Scientist: The binder covers a largely helical surface of a transcriptional regulator from Hyphomicrobiales, where hydrophobic side chains lie among charged ones. Our starting design is a 94-residue minibinder.

Target: MVAMSDSDLSSEAKCGEVLRDYLASVDKTMLERLVIDAIREHRCLLESDQLLHEEWQRAATSPSVPQEHAEALRAHCLDRQQATAAQQEVLSYMLNLLGYIPNVPTD

Starting binder: NFSKEEQARLLIKFVITVIKYAGKLKKIRELVESGGAISKEEAKKRLEALLAAQNKALDGFKDPAKKTDEEVKQIMKEQGDFLANLIKDLIASQ

A model of the two together, with the target as the first chain:
């Protein structure tokens, strides 16, 4: 009988290997474009997360805002931060594979 | 022609999604171990089914040049829907 490990979330490690193997098969020019796009997306995510955090802070300190609304905003902030952290982890994999940080002009 | 760059972008989005939900699955695993509303056995079965489906989807990305854009999008949708439903069910039964 196969021992039922809690399937250990090893899917995350397998995801990384699949992505790394695929990206190792592309040329450096394409990998650099993908990294540049991921860096731009990361900047947008951080900016958007900051704006949402500020909205939550205003709601949490305003006596006229129902607590349920402030709690929903906090939950949304946390969910967005989880998505940003996941994107950042993938960007780190891609940068490690590329081997350098490309120059990415700001908009 | 479904380009290699387009395949890479879809795979990147899929992996980001899996990583995000891995954090949520860790919290759900902790709740199951602490004795939530559903039985530990049932929760483990649901988590194992989810992880098996994720591994099957990842196997599909091992040969991305053999996949159409629509097949990749469908795989991503199925896994996202499965994760969302599992989490909703676990929360609802606490």
């Amino acid at each position: 009988m196969v021992a039922m490990s809690d399937s250990d979330l090893s899917s995350e490690a397998k995801c990384g290997e699949v992505l790394r193997d695929y990206l190792a098969s592309v040329d450096k020019t394409m990998l650099e474009r993908l990294v540049i796009d991921a860096i731009r997306e990361h900047r947008c995510l951080l900016e958007s997360d900051q704006l949402l955090h500020e909205e939550w802070q205003r709601a949490a300190t305003s006596p006229s805002v129902p607590q349920e609304h402030a709690e929903a905003l906090r939950a949304h902030c946390l969910d967005r931060q989880q998505a940003t952290a996941a994107q950042q982890e993938v960007l780190s994999y891609m940068l490690n594979l590329l081997g350098y940080i490309p120059n990415v002009p700001t908009d | 022609n479904f380009s290699k760059e387009e395949q890479a972008r879809l795979l990147i989005k899929f992996v980001i999604t899996v990583i995000k939900y891995a954090g949520k699955l860790k919290k759900i695993r902790e709740l199951v171990e602490s004795g939530g509303a559903i039985s530990k056995e049932e929760a483990k079965k649901r988590l194992e089914a989810l992880l098996a489906a994720q591994n099957k989807a990842l196997d599909g990305f091992k040969d991305p040049a053999k996949k159409t854009d629509e097949e990749v999008k469908q795989i991503m949708k199925e896994q996202g829907d499965f994760l969302a439903n599992l989490i909703k069910d676990l929360i609802a039964s606490q």

How do they fit together?

Colleague: The structures and binding outcomes here all come from a predictive model, not from measurement. The binder's first helix makes most of the contact, with its L11, I12, V15 and I16 against a hydrophobic stretch that includes the target's L19, Y22, V90 and M94. Its E5 and R9 form salt bridges with the target's R33 and D37.

Scientist: Each round alters the parent sequence, the best binder so far. We begin with K4L, K20Y and L25H. K4 hydrogen-bonds to the target's Y22 and S25, K20 pairs with its D79, and L25 has no lasting contact. What happens?

Colleague: The modelled interaction gets stronger, and this becomes the parent sequence. L4 keeps the backbone hydrogen bond to the target's Y22 and rests on its M30. Y20 hydrogen-bonds to the target's D79 and lies against its Q82 and A83, while H25 stays clear. Hydrophobic packing may help, but no substitution can take the credit alone.

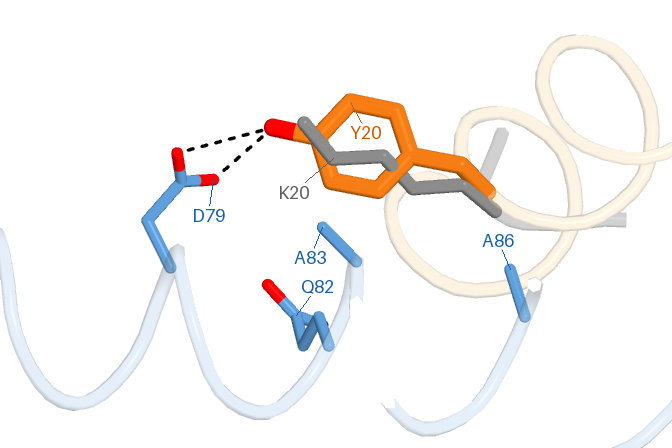
K20Y beside the target's D79, Q82, A83 and A86, with the old side chain gray, the new one orange and target residues blue. The close-ups each come from a single predicted structure, whose polar contacts are dashed; a bond that most other predictions lack is treated as absent in the text.

Scientist: What about I16V with Y20V? I16 sits on the target's A86, Q87 and V90, and Y20 has that bond to its D79.

Colleague: The pair comes out behind in the prediction. V16 keeps the same neighbors, but V20 reaches only the target's A83. Valine is short and has no polar group, so losing the hydrogen bond is a plausible cause.

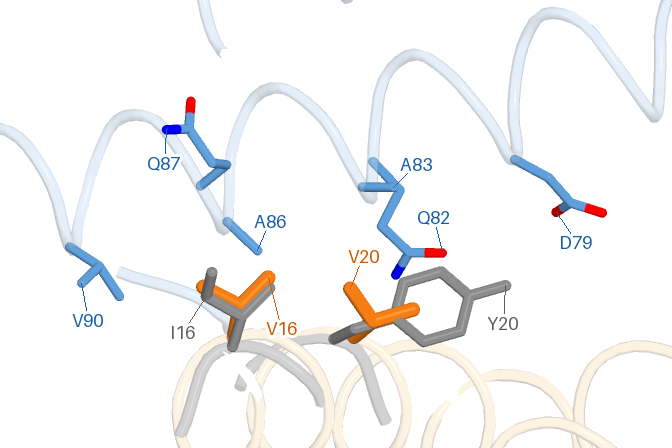
I16V and Y20V with the target's D79, Q82, A83, A86, Q87 and V90.

Scientist: And A8H alone? The alanine nestles against the target's Y22 and L34.

Colleague: That is expected to be a far weaker binder. The model finds no reliable bound arrangement, so there are no new contacts to read. I infer that the space suits a methyl group but not an imidazole ring.

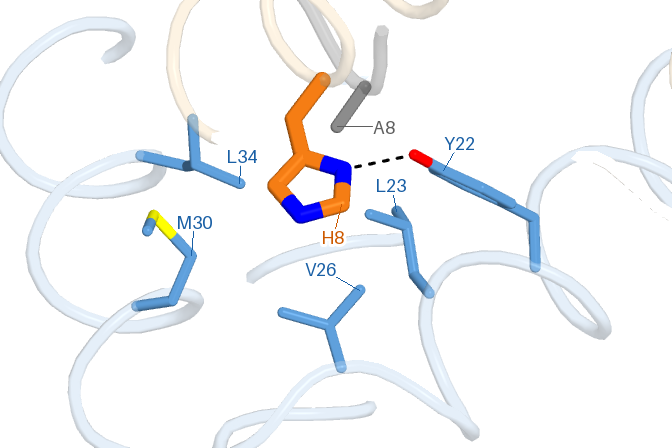
A8H near the target's Y22, L23, V26, M30 and L34.

Scientist: Next are I16Y, E33D and Q79L. I16 has its usual neighbors, E33 grazes the target's M1, and the binder's Q79 leans on the target's S11.

Colleague: The modelled interaction gets weaker. Y16 keeps those neighbors and adds a hydrogen bond to the target's E41, while D33 and L79 make no stable contact. The ring may be awkward there, or the lost contacts may matter. An added hydrogen bond doesn't guarantee a gain.

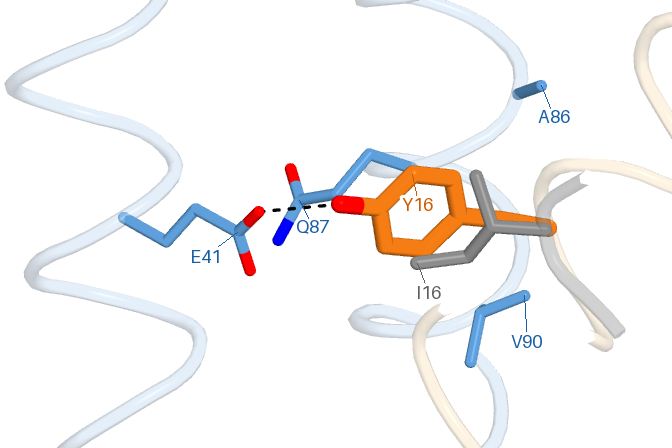
I16Y with the target's E41, A86, Q87 and V90.

Scientist: How do V15M, I16M and F82L fare? V15 meets the target's C15, L19 and V90, I16 covers its A86, Q87 and V90, and F82 touches its M4.

Colleague: They come out far behind in the prediction. M15 also reaches the target's G16, M16 loses its A86, and L82 falls out of contact. Long, flexible methionines may fit this central patch less neatly than compact branched side chains.

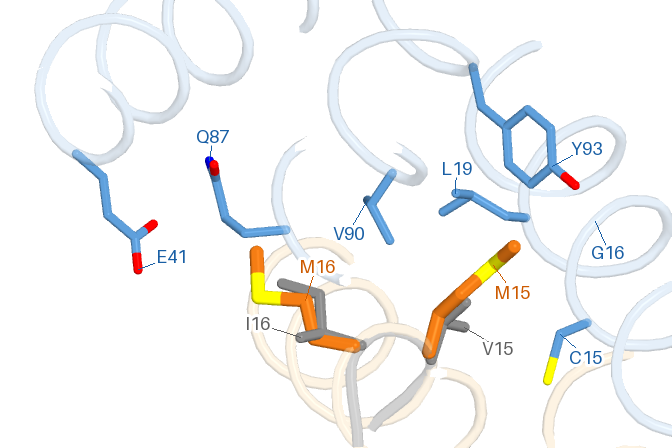
V15M and I16M among the target's C15, G16, L19, E41, Q87, V90 and Y93.

Scientist: Suppose we combine A8K and R29M. A8 is against the target's Y22 and L34, and R29 rests on its M4.

Colleague: The modelled interaction gets much weaker, with no trustworthy placement of the binder. R29M could contribute, but given the histidine result, I suspect the long, charged lysine in a tight hydrophobic spot.

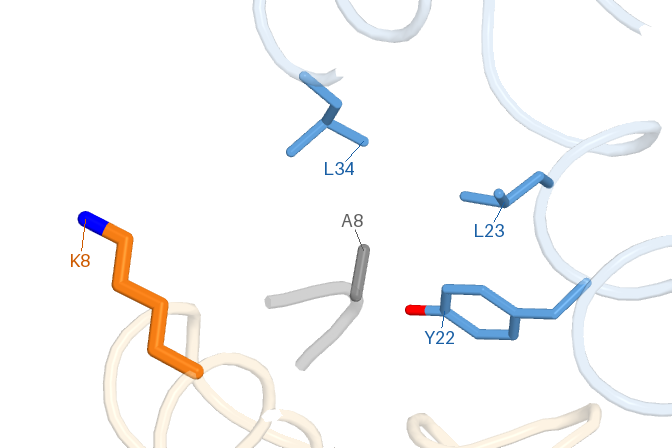
A8K, laid onto the parent's pose, with the target's Y22, L23 and L34.

Scientist: And I16M with Y20V? The old residues cover the target's A86, Q87 and V90, and its D79, Q82 and A83, respectively.

Colleague: This variant is expected to be a weaker binder. M16 again misses the target's A86, and V20 touches its Q82 and A83 but not its D79. Either loss could be responsible.

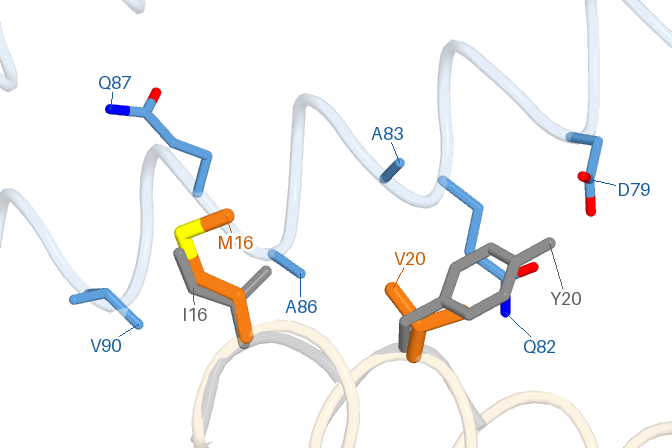
Y20V and I16M beside the target's D79, Q82, A83, A86, Q87 and V90.

Scientist: What does E71I do? That glutamate, on the binder's third helix, lies against the target's V18.

Colleague: It comes out ahead in the prediction and joins the parent sequence. The binder shifts, and I71 settles on the target's K14 and C15. Binder K67 now meets the target's V18, and hydrogen bonds link the backbone of binder G23 to target Q82, and binder Q74 to the backbone of target L9. Isoleucine probably suits this partly hydrophobic patch better than a carboxylate, which is costly to strip of water.

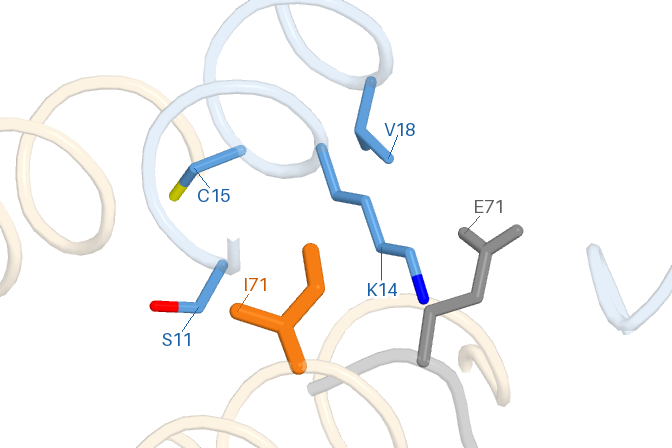
E71I with the target's S11, K14, C15 and V18, the old binder laid onto the new pose.

Scientist: Now I16L and K67F. I16 still sits on the target's A86, Q87 and V90, and K67 on its V18.

Colleague: The modelled interaction is about as strong, so the parent sequence stays. L16 keeps the same partners, F67 has no lasting contact, and the binder shifts, with L4 losing its hold on the target. Leucine, being isoleucine's size, seems tolerable at 16 in this combination.

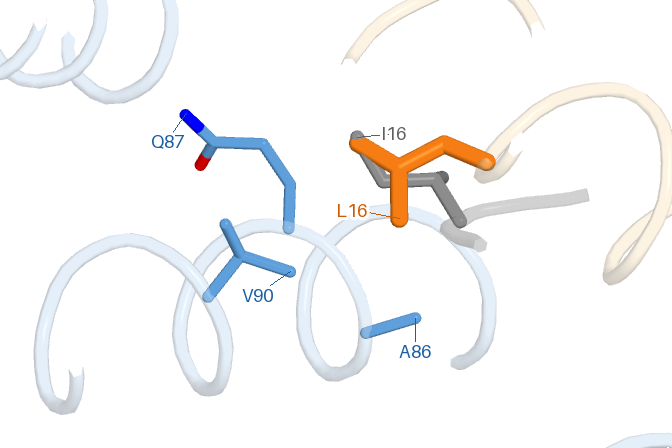
I16L against the target's A86, Q87 and V90.

Scientist: What if I16L comes with Y20L and I71F? Besides the patch under I16, that involves Y20's bond to the target's D79 and I71's packing on its K14 and C15.

Colleague: That is expected to be a much weaker binder. L16 loses the target's V90, L20 only brushes its D79 and A83, and F71 lies on its C15 and V18. Since L16 is tolerated in the previous round, suspicion falls on the missing polar group at 20 or the larger ring at 71.

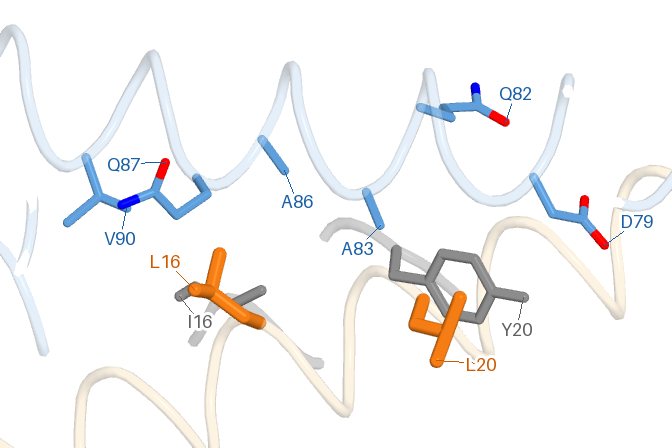
I16L and Y20L with the target's D79, Q82, A83, A86, Q87 and V90.

Scientist: How about F14W, where the phenylalanine touches the target's C15?

Colleague: It comes out level in the prediction and isn't kept. W14 touches the same cysteine, while binder Q74 loses its contacts with the target's L9 and S11. The larger ring finds no additional partner.

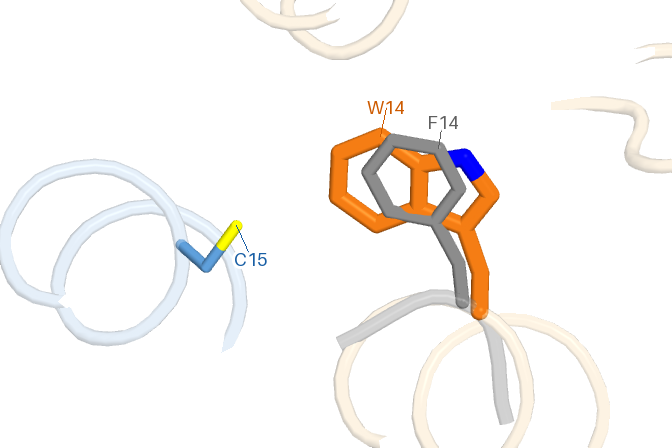
F14W next to the target's C15.

Scientist: Then K27Q with I71E. K27 just grazes the target's Q82, and I71 rests on its K14 and C15.

Colleague: The modelled interaction gets weaker. Q27 hydrogen-bonds to the target's Q82, but E71 makes no stable contact, and the binder moves, losing the G23 and K67 contacts that came with isoleucine. Undoing E71I is the likely cause.

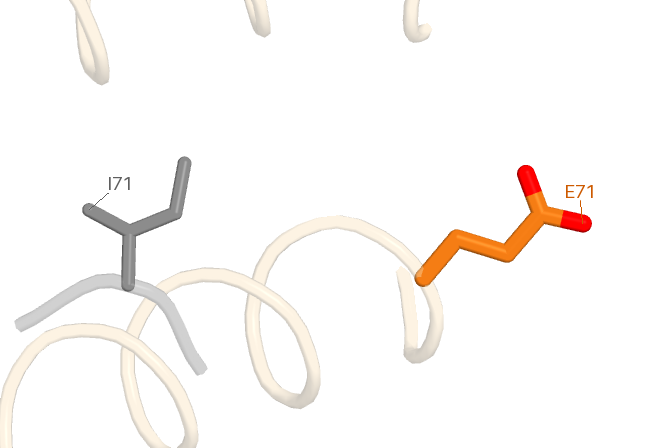
I71E, with the old binder laid onto the new pose and no target residue near enough to draw.

Scientist: And L4K by itself? L4 lies on the target's Y22, V26 and M30.

Colleague: It is expected to bind about equally well, so leucine stays. K4 gives up the target's M30 but hydrogen-bonds to its S25, apparently an even trade. That casts doubt on K4L as the source of the first round's gain.

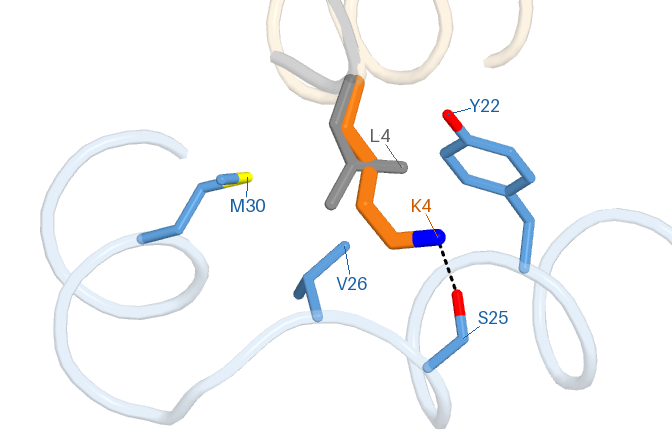
L4K with the target's Y22, S25, V26 and M30.

Scientist: What about A22G? That binder alanine touches the target's E12.

Colleague: The modelled interaction hardly changes, and the parent sequence stands. Glycine loses that contact, and binder Q7 loses a hydrogen bond to the target's Y22, so neither appears essential.

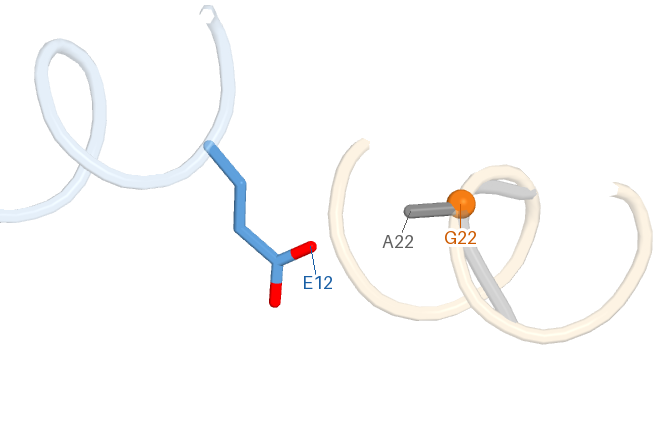
A22G beside the target's E12.

Scientist: Take L4K, A8T and I71E together. L4 and A8 both touch the target's Y22, and I71 covers its K14 and C15.

Colleague: They come out far behind in the prediction. The binder shifts, K4 touches only the target's Y22, T8 meets its Y22 and L34, and E71 has no lasting partner. L4K is neutral alone, so I suspect the glutamate, perhaps compounded by crowding from threonine's branched side chain.

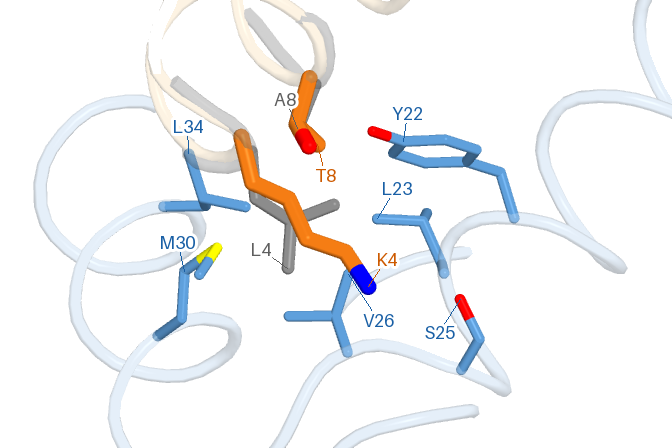
L4K and A8T among the target's Y22, L23, S25, V26, M30 and L34.

Scientist: And K27Q with Q54F? K27 grazes the target's Q82, while Q54 has no stable contact in this parent sequence.

Colleague: This is expected to be a stronger binder, and both substitutions carry forward. The binder shifts, with Q27 and K24 hydrogen-bonding to the target's Q82. Binder V72 meets the target's Y22, which L4 and Q7 release. Glutamine's amide suits a polar partner, but F54 could act indirectly despite staying off the target, so the credit is unresolved.

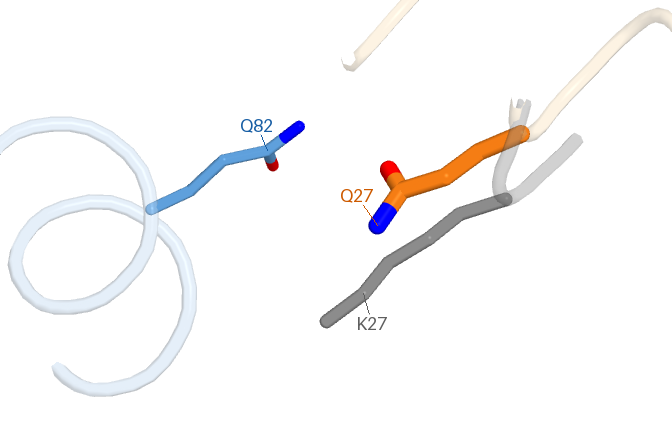
K27Q with the target's Q82.

Scientist: What of L4K, Y20K and F82L? L4 now rests on the target's M30, Y20 bonds to its D79, and F82 lies on its S11 and K14.

Colleague: They come out even in the prediction, leaving the parent sequence unchanged. K4 still touches the target's M30, K20 forms a salt bridge with its D79, and L82 only skims its S11 and K14. Lysine may stand in for tyrosine because both offer a polar tip to the aspartate.

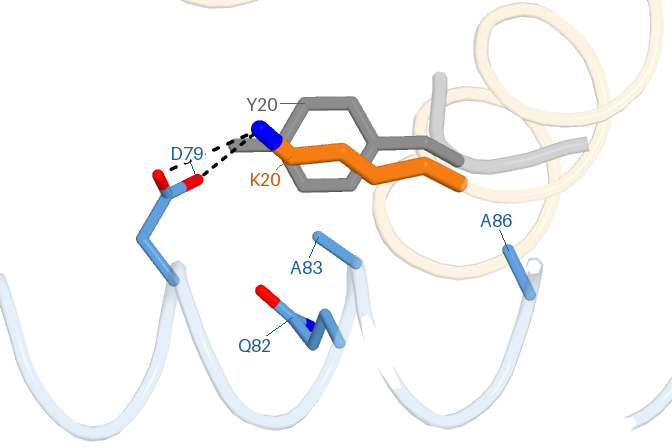
Y20K beside the target's D79, Q82, A83 and A86.

Scientist: Which design is best overall?

Colleague: The one carrying K4L, K20Y, L25H, K27Q, Q54F and E71I. It is expected to be a far stronger binder than the starting design, and the model is confident in its interface.

Final binder: NFSLEEQARLLIKFVITVIYYAGKHKQIRELVESGGAISKEEAKKRLEALLAAFNKALDGFKDPAKKTDEIVKQIMKEQGDFLANLIKDLIASQ

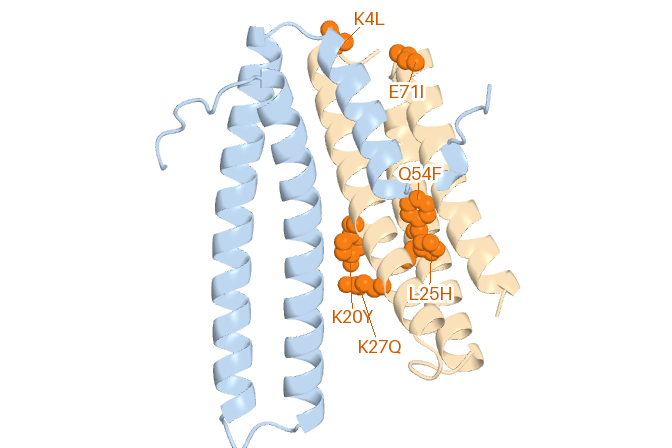
The whole final complex, with the target pale blue, the binder pale orange and side chains that differ from the start as orange spheres.

Scientist: So what does this target want from a binder?

Colleague: The predictions favor a hydrophobic helix face, with binder L11, I12, V15, I16 and I19 covering the target's C15, L19, Y22, L34, A86, V90 and M94. Branched aliphatic side chains look best at 15 and 16. Polar contacts flank that face: binder E5 and R9 pair with the target's R33 and D37, and binder K24 and Q27 meet its Q82. Position 20 does best with tyrosine or lysine reaching the target's D79.

On the third helix, binder V72, I75, Q79 and F82 cover the target from S11 to Y22. Isoleucine is favored over glutamate at 71, though it isn't among the final pose's main contacts. Binder positions 4, 14 and 22 tolerate the changes tried singly.

The predictions argue against anything larger than alanine at binder position 8. They also disfavor methionine at 15 or 16 and valine or leucine at 20, although those appear only alongside other substitutions.